# Reading an antibody interface with a probable arsenate reductase, one swap at a time

The target, a probable arsenate reductase from Pseudobdellovibrionaceae: MTWVLLHNPSCSKSREAIEALRSIEGLEVRKYLEDPLDEAELRSLIQKLGTPVSSLVRTKEALFTEAPFDVNSTEKVIQHLAKKPKLMERPILIGSKAAAIGRPFEKIQELLEKN

The starting antibody Fv: VH: EVQLVQSGAEVKKPGESLKISCKGSGYSFVIHQMGWVRQMPGKGLEWMGIIAIFFGITRYSPSFQGQVTISADKSITTAYLQWSSLKASDTAMYYCARAMIRRSRTFYHWGQGTLVTVSS VL: DIVMTQTPLSSPVTLGQPASISCRSSQSLLNKYGVTALYWLQQRPGQPPRLLIYEASKRASGVPDRFSGSGAGTDFTLKISRVEAEDVGVYYCMQSVQYPYTFGGGTKVEIK

In silico complex, binder last:
């Protein structure tokens, strides 16, 4: 089973997730600020998450408060996150059928246990 | 070292199916994208399409949409280009190329090429 | 589709002399990240393409400094300051600003 962790090395929660998952065989790490998800990839991620799309957006970030958009609109979220990946919540673990935002980290653990 | 190793040359007849491969090694295959490029004899380069490996999302140039299928097998780090029914006009060299710098989508590594000859 | 126009089609050059290749795009190659997504590839006879220049002006690893790229917007140039025998081949510009990605028609560099 291949797992991808969407990781930001500058985020403490993301660092904690990569450390907690270091023993998982088949874990791949994508530094999404260096290698952003495009719109098609983001759409697939949203489908795998199954949570409200607003949960993907860091609304307290200055980049959001300076130029807000409708976080309940799937299309707006995709467009803005593709262009401004810093606005995306992290860490995120992605599997073949489902994904989880590691806030709290237990959501990632639940994803691993079901698969 | 990053290597993209393609399957060997093919000689086929019109109407036959074909699947050629590109095996990546020396890097994290699953988190990158793989493109396919055609070069007809004596001609320039043409983008055919690209696959986001992990997501399985493919995008085709319009002239290749419906003409080929791009796929990948993550477990053996291999991307594929396939035809259900070859035409003589499919005679060409085919290259795979790995995307590196995503913000500018740089295709830094290229396979050695697979020559496909389709003749009656 | 973004049309990429290369000139000249053929550039015969005396060994040790400079060569200059032009690529013009039908629209700006500045992408949504503020990066110019223009690349130069070299294809030596019988070989696959090789990346020379990325983001208009950055040399790929292992590329000699006699190769340089310049330009912005829609107008780009690849220069070889002193052509050597191993520089014979076809040079392509390519854009990855939007899909489908497109190439210029190629410029053949040869020794006269």
């Amino acid at each position: 089973m291949t797992w991808v962790l969407l990781h930001n090395p500058s985020c403490s929660k993301s660092r904690e997730a990569i450390e907690a998952l270091r023993s998982i065989e088949g874990l791949e790490v994508r530094k999404y600020l260096e290698d952003p998800l495009d719109e098609a990839e983001l759409r697939s991620l949203i489908q795998k998450l199954g949570t409200p799309v607003s949960s993907l957006v860091r609304t307290k970030e200055a980049l959001f408060t300076e130029a807000p958009f409708d976080v309940n609109s799937t299309e707006k979220v995709i467009q803005h996150l593709a262009k401004k990946p810093k606005l995306m919540e992290r860490p995120i673990l992605i599997g073949s059928k489902a994904a989880a935002i590691g806030r709290p980290f237990e959501k990632i653990q639940e994803l691993l246990e079901k698969n | 070292e990053v290597q993209l190793v393609q399957s060997g040359a093919e000689v086929k007849k019109p109407g036959e199916s074909l699947k050629i491969s590109c095996k990546g090694s020396g890097y994290s295959f699953v988190i990158h994208q793989m493109g396919w490029v055609r070069q007809m004899p004596g001609k320039g380069l043409e983008w055919m399409g690209i696959i986001a490996i992990f997501f399985g999302i493919t995008r085709y140039s319009p002239s290749f949409q419906g003409q080929v299928t791009i796929s990948a097998d993550k477990s053996i780090t291999t991307a594929y280009l396939q035809w259900s029914s070859l035409k003589a006009s499919d005679t060409a060299m085919y290259y795979c190329a790995r995307a590196m710098i995503r913000r500018s989508r740089t295709f830094y590594h290229w396979g050695q090429g697979t020559l496909v000859t389709v003749s009656s | 589709d973004i049309v990429m126009t290369q000139t000249p089609l053929s550039s015969p050059v005396t060994l040790g002399q400079p060569a200059s290749i032009s690529c013009r795009s039908s629209q700006s190659l500045l992408n949504k990240y503020g990066v110019t997504a223009l690349y130069w590839l070299q294809q030596r006879p019988g070989q696959p393409p090789r990346l020379l220049i990325y983001e208009a002006s950055k040399r790929a690893s292992g590329v000699p400094d006699r190769f340089s790229g310049s330009g912005a917007g829609t107008d780009f140039t690849l220069k070889i300051s002193r052509v050597e025998a191993e520089d014979v081949g076809v040079y392509y510009c390519m854009q990855s600003v939007q899909y489908p990605y497109t190439f210029g028609g190629g410029t053949k560099v040869e020794i006269k």

The site on the target spans strands (V4, E28, V29, R30, I94), helices (A40, E41, S44, L45, K48, A82, K83, P85) and loops (T2, L33 through D38, G95). It mixes nonpolar side chains with many acidic ones and a few basic ones. Numbering runs sequentially along each chain, without an antibody numbering scheme.

All structures and outcomes here are model predictions, and none comes from an experiment. Each design makes a swap in the current lead, the best design so far, and is compared with it.

## 1. Heavy-chain Q33R

Q: What does heavy-chain Q33R, in CDR-H1, do for the starting design?

A: It ranks better and becomes the current lead. The starting antibody cannot be placed reliably on the target, whereas the new arginine forms salt bridges with target D35 and E41. These attractions probably outweigh repulsion from nearby target R30.

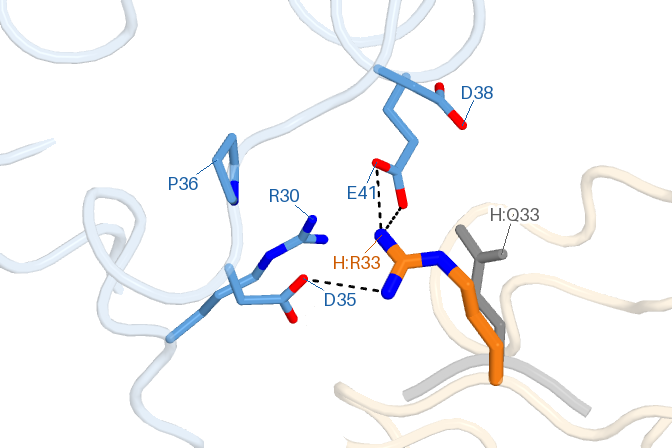
Heavy-chain Q33R, with the old side chain in gray, the new one in orange, and target R30, D35, P36, D38 and E41 in blue. In every panel, a dashed line is a polar contact in that particular model; the description keeps to bonds found in a majority of the models.

## 2. Heavy-chain I31L

Q: Does moving a side-chain branch matter, as in heavy-chain I31L in CDR-H1?

A: The calculation favors it, and the swap is kept. Isoleucine rests against target V4, while leucine also reaches E28 and V29. The two are isomers, so shape likely explains the better fit against these strands.

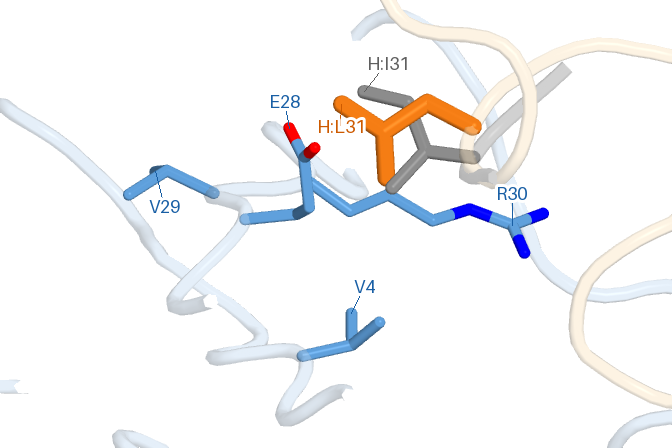
Heavy-chain I31L beside target V4, E28, V29 and R30.

## 3. Heavy-chain F55V

Q: How does heavy-chain F55V fare in CDR-H2?

A: It ranks far worse, so phenylalanine stays. The ring lies against target E41 and S44, and with valine the antibody's placement becomes uncertain. Valine is also nonpolar, but may be too short to reach this helix.

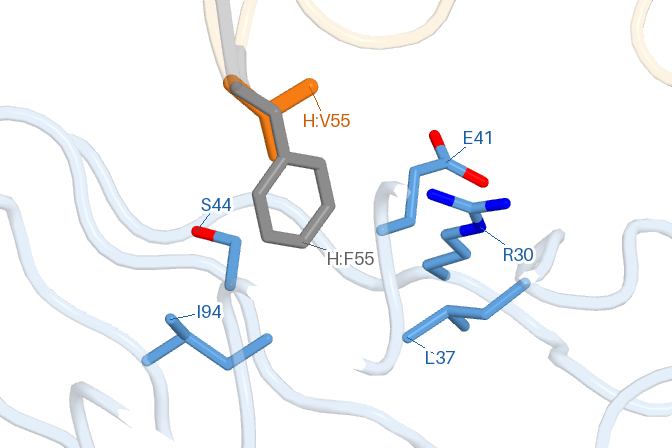
Heavy-chain F55V laid onto the earlier design's pose, with target R30, L37, E41, S44 and I94.

## 4. Heavy-chain R59L

Q: What happens when heavy-chain R59L removes a charge from CDR-H2?

A: The design ranks about the same, and the current lead stands. Neither arginine nor leucine holds a consistent contact with the target, which fits the unchanged ranking.

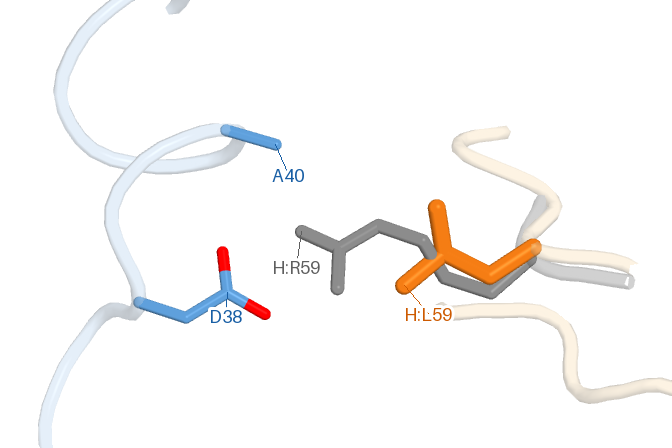
Heavy-chain R59L with target D38 and A40.

## 5. Heavy-chain R102G

Q: What comes of removing a CDR-H3 side chain with heavy-chain R102G?

A: This design ranks far better and takes over as the current lead. Arginine only grazes target E34 and D35, and glycine brushes those and P36. Such faint contacts do not explain the large gain. Glycine may relieve crowding or allow a backbone shape that other residues resist.

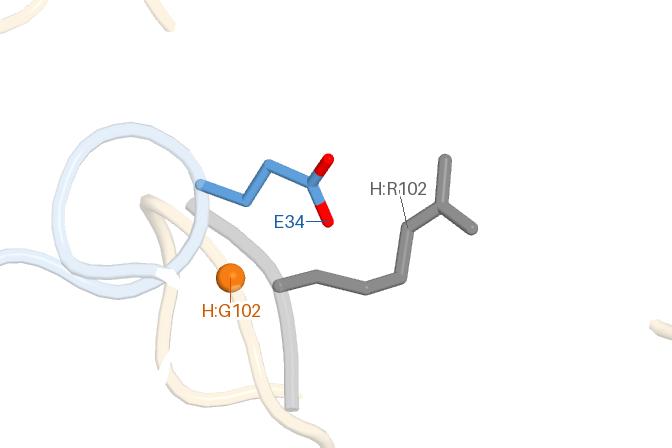
Heavy-chain R102G with target E34.

## 6. Heavy-chain S28N

Q: How does heavy-chain S28N, a polar exchange in CDR-H1, compare?

A: It is disfavored, and serine remains. Serine hydrogen-bonds to target E28, while asparagine merely leans against it. An amide can donate hydrogen bonds too, but its geometry seems less suited to this carboxylate.

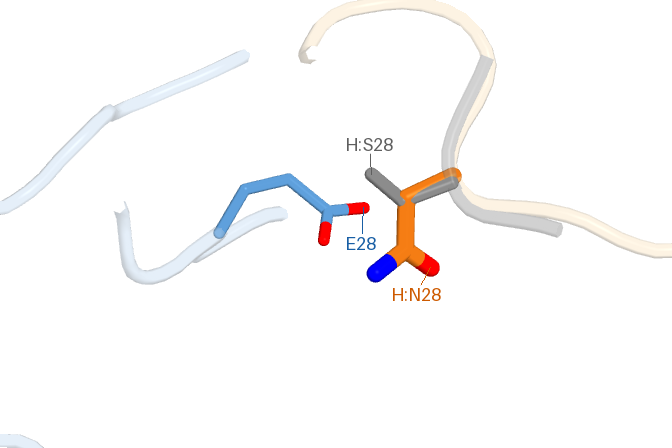
Heavy-chain S28N next to target E28.

## 7. Heavy-chain V30H

Q: Where does heavy-chain V30H, also in CDR-H1, rank?

A: It ranks far worse and is dropped. Valine nestles against target T2 and E28, but the histidine design has no dependable predicted placement. A larger, more polar ring may not fit the same space.

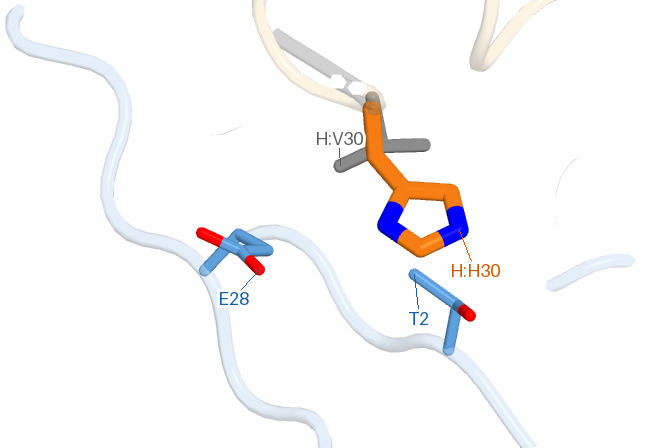
Heavy-chain V30H with target T2 and E28.

## 8. Heavy-chain R103N

Q: What is the effect of heavy-chain R103N in CDR-H3?

A: The design ranks worse, so arginine is retained. Arginine hydrogen-bonds to the backbone of target L33 and lies along P36. Asparagine gives up those contacts and only skims E34, probably because it lacks the reach.

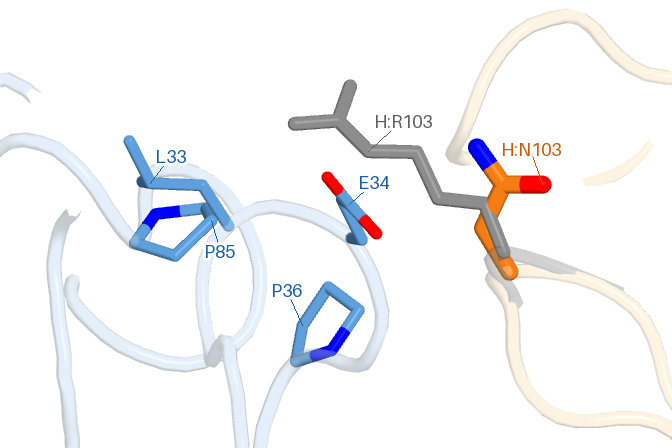
Heavy-chain R103N among target L33, E34, P36 and P85.

## 9. Light-chain Y33F

Q: What changes when light-chain Y33F removes a hydroxyl from CDR-L1?

A: The ranking is essentially unchanged, and tyrosine stays. Tyrosine sits against target P36 and hydrogen-bonds to the backbone of A82. Phenylalanine loses that bond but contacts P36 and K83, suggesting that the hydroxyl is dispensable.

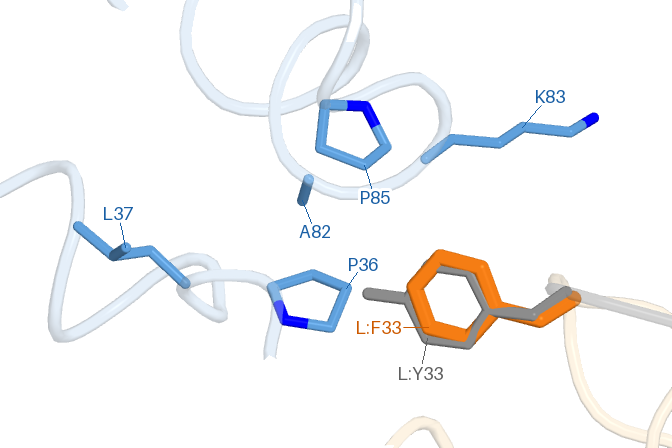
Light-chain Y33F with target P36, L37, A82, K83 and P85.

## 10. Heavy-chain R33H

Q: How does the calculation treat heavy-chain R33H in CDR-H1?

A: It strongly disfavors the swap, which is not kept. Arginine's salt bridges to target D35 and E41 give way to a glancing contact with E41, although heavy-chain F55 gains contact with target K48. Histidine, like the original glutamine, is shorter and usually neutral, so both charge and reach probably matter.

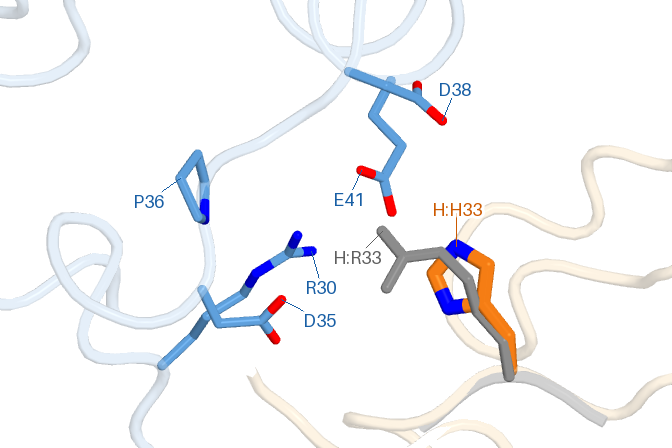
Heavy-chain R33H with target R30, D35, P36, D38 and E41.

## 11. Heavy-chain R59M

Q: Does heavy-chain R59M, in CDR-H2, shift the ranking?

A: It comes out about level, leaving the current lead in place. Arginine now brushes target A40, while methionine makes no lasting contact. Elsewhere, heavy-chain R33 trades its salt bridge with target D35 for one with D38, hinting at some freedom in its acidic partners.

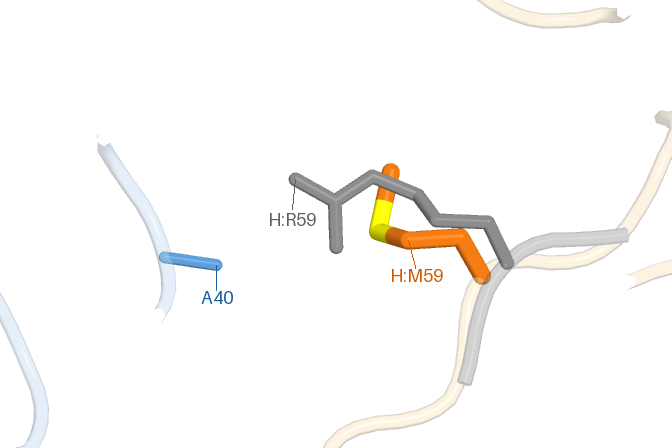
Heavy-chain R59M with target A40.

## 12. Heavy-chain G102N

Q: What follows from placing an amide in CDR-H3 with heavy-chain G102N?

A: The design ranks far worse, and glycine is kept. Glycine's light contact with target E34, D35 and P36 shrinks to E34 alone, and heavy-chain R103 loses its packing against target P36. The added side chain appears to disturb its neighbor in the loop.

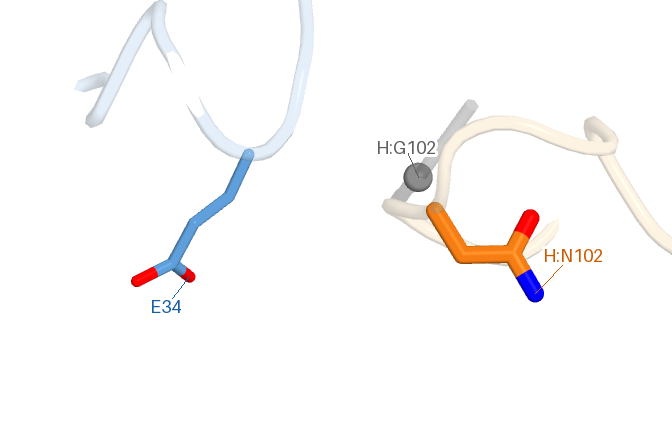
Heavy-chain G102N with target E34.

## 13. Heavy-chain F54T

Q: How does CDR-H2 respond to heavy-chain F54T?

A: The swap is heavily disfavored and set aside. Phenylalanine covers target T2, V4, I94 and G95, whereas threonine reaches only V4. Heavy-chain V30 picks up target V4, and heavy-chain F55 picks up target L37 and L45, but these additions apparently cannot replace the broad nonpolar ring.

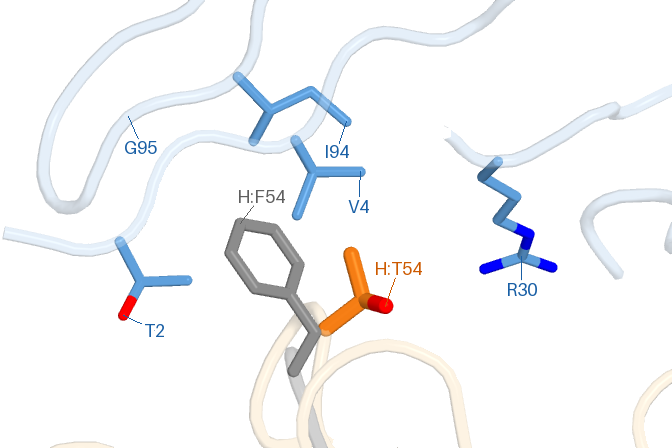
Heavy-chain F54T with target T2, V4, R30, I94 and G95.

## 14. Heavy-chain I101T

Q: What does heavy-chain I101T do in CDR-H3?

A: It ranks better and becomes the current lead. Both side chains rest against target D35, but with threonine, heavy-chain G102 gains a backbone hydrogen bond to that aspartate. A smaller, polar residue may suit the acidic surface and let the loop settle into this bond.

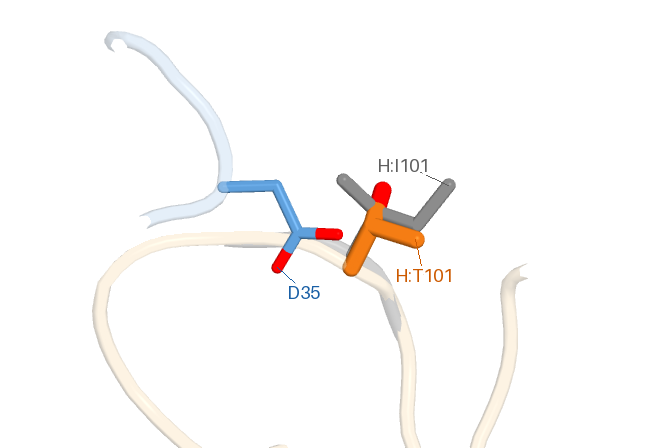
Heavy-chain I101T beside target D35.

## 15. Heavy-chain G102H

Q: How does heavy-chain G102H fare next to that threonine?

A: It ranks far worse, so glycine stays. The backbone hydrogen bond to target D35 disappears, and histidine scarcely meets E34. Arginine, asparagine and histidine all trail glycine despite their differing chemistry, which suggests a constraint on space or backbone shape.

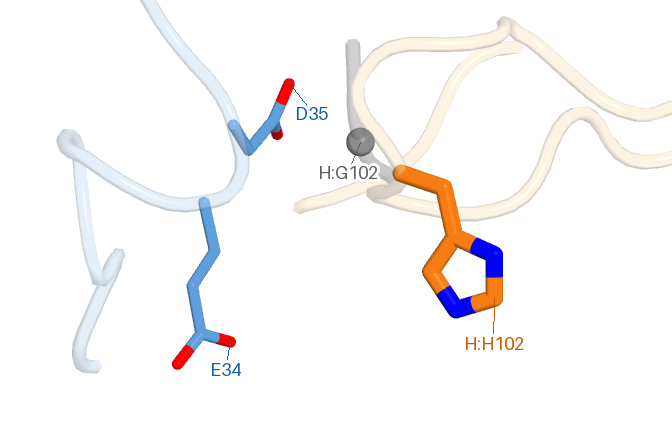
Heavy-chain G102H with target E34 and D35.

## The top-ranked design

Design 14 is the best of the series, carrying heavy-chain I31L + Q33R + I101T + R102G. It ranks far better than the start, and its interface is predicted with confidence.

Its sequence: VH: EVQLVQSGAEVKKPGESLKISCKGSGYSFVLHRMGWVRQMPGKGLEWMGIIAIFFGITRYSPSFQGQVTISADKSITTAYLQWSSLKASDTAMYYCARAMTGRSRTFYHWGQGTLVTVSS VL: DIVMTQTPLSSPVTLGQPASISCRSSQSLLNKYGVTALYWLQQRPGQPPRLLIYEASKRASGVPDRFSGSGAGTDFTLKISRVEAEDVGVYYCMQSVQYPYTFGGGTKVEIK

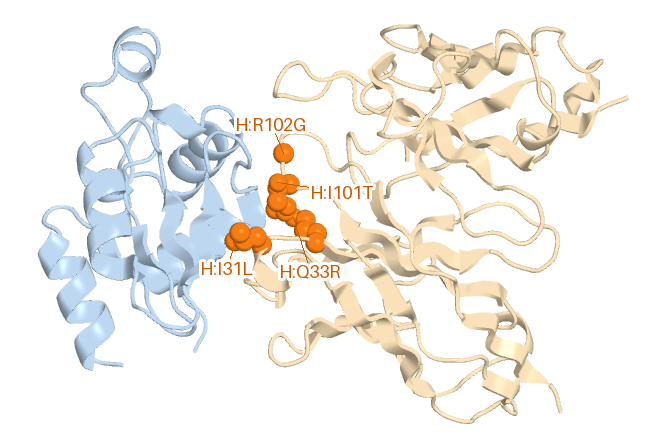
The whole final complex, with the target in pale blue, the antibody in pale orange and side chains that differ from the start as orange spheres.

## What this target wants from a binder

Facing the acidic residues, the predictions favor well-placed arginines. In the final model, heavy-chain R33 pairs with target E41, and heavy-chain R105, never varied, pairs with target D38. Along the target's L33 to P36 loop, they favor a small polar residue at heavy-chain 101, glycine at 102 and the long reach of arginine at 103.

Over the strands and the adjoining helix, the preference is for aromatic rings at heavy-chain F54 and F55 and aliphatic side chains at heavy-chain V30 and L31, with heavy-chain S28 offering a hydroxyl to target E28. Heavy-chain I57, also never varied, contacts target A40 and E41. Light-chain position 33 accepts tyrosine or phenylalanine, and heavy-chain position 59 tolerates leucine or methionine.

The calculation argues against shrinking the CDR-H2 rings, enlarging heavy-chain S28 or V30, and replacing heavy-chain R33 or R103 with shorter residues. It also disfavors every side chain tried at heavy-chain 102, even a positive one beside the target's acids.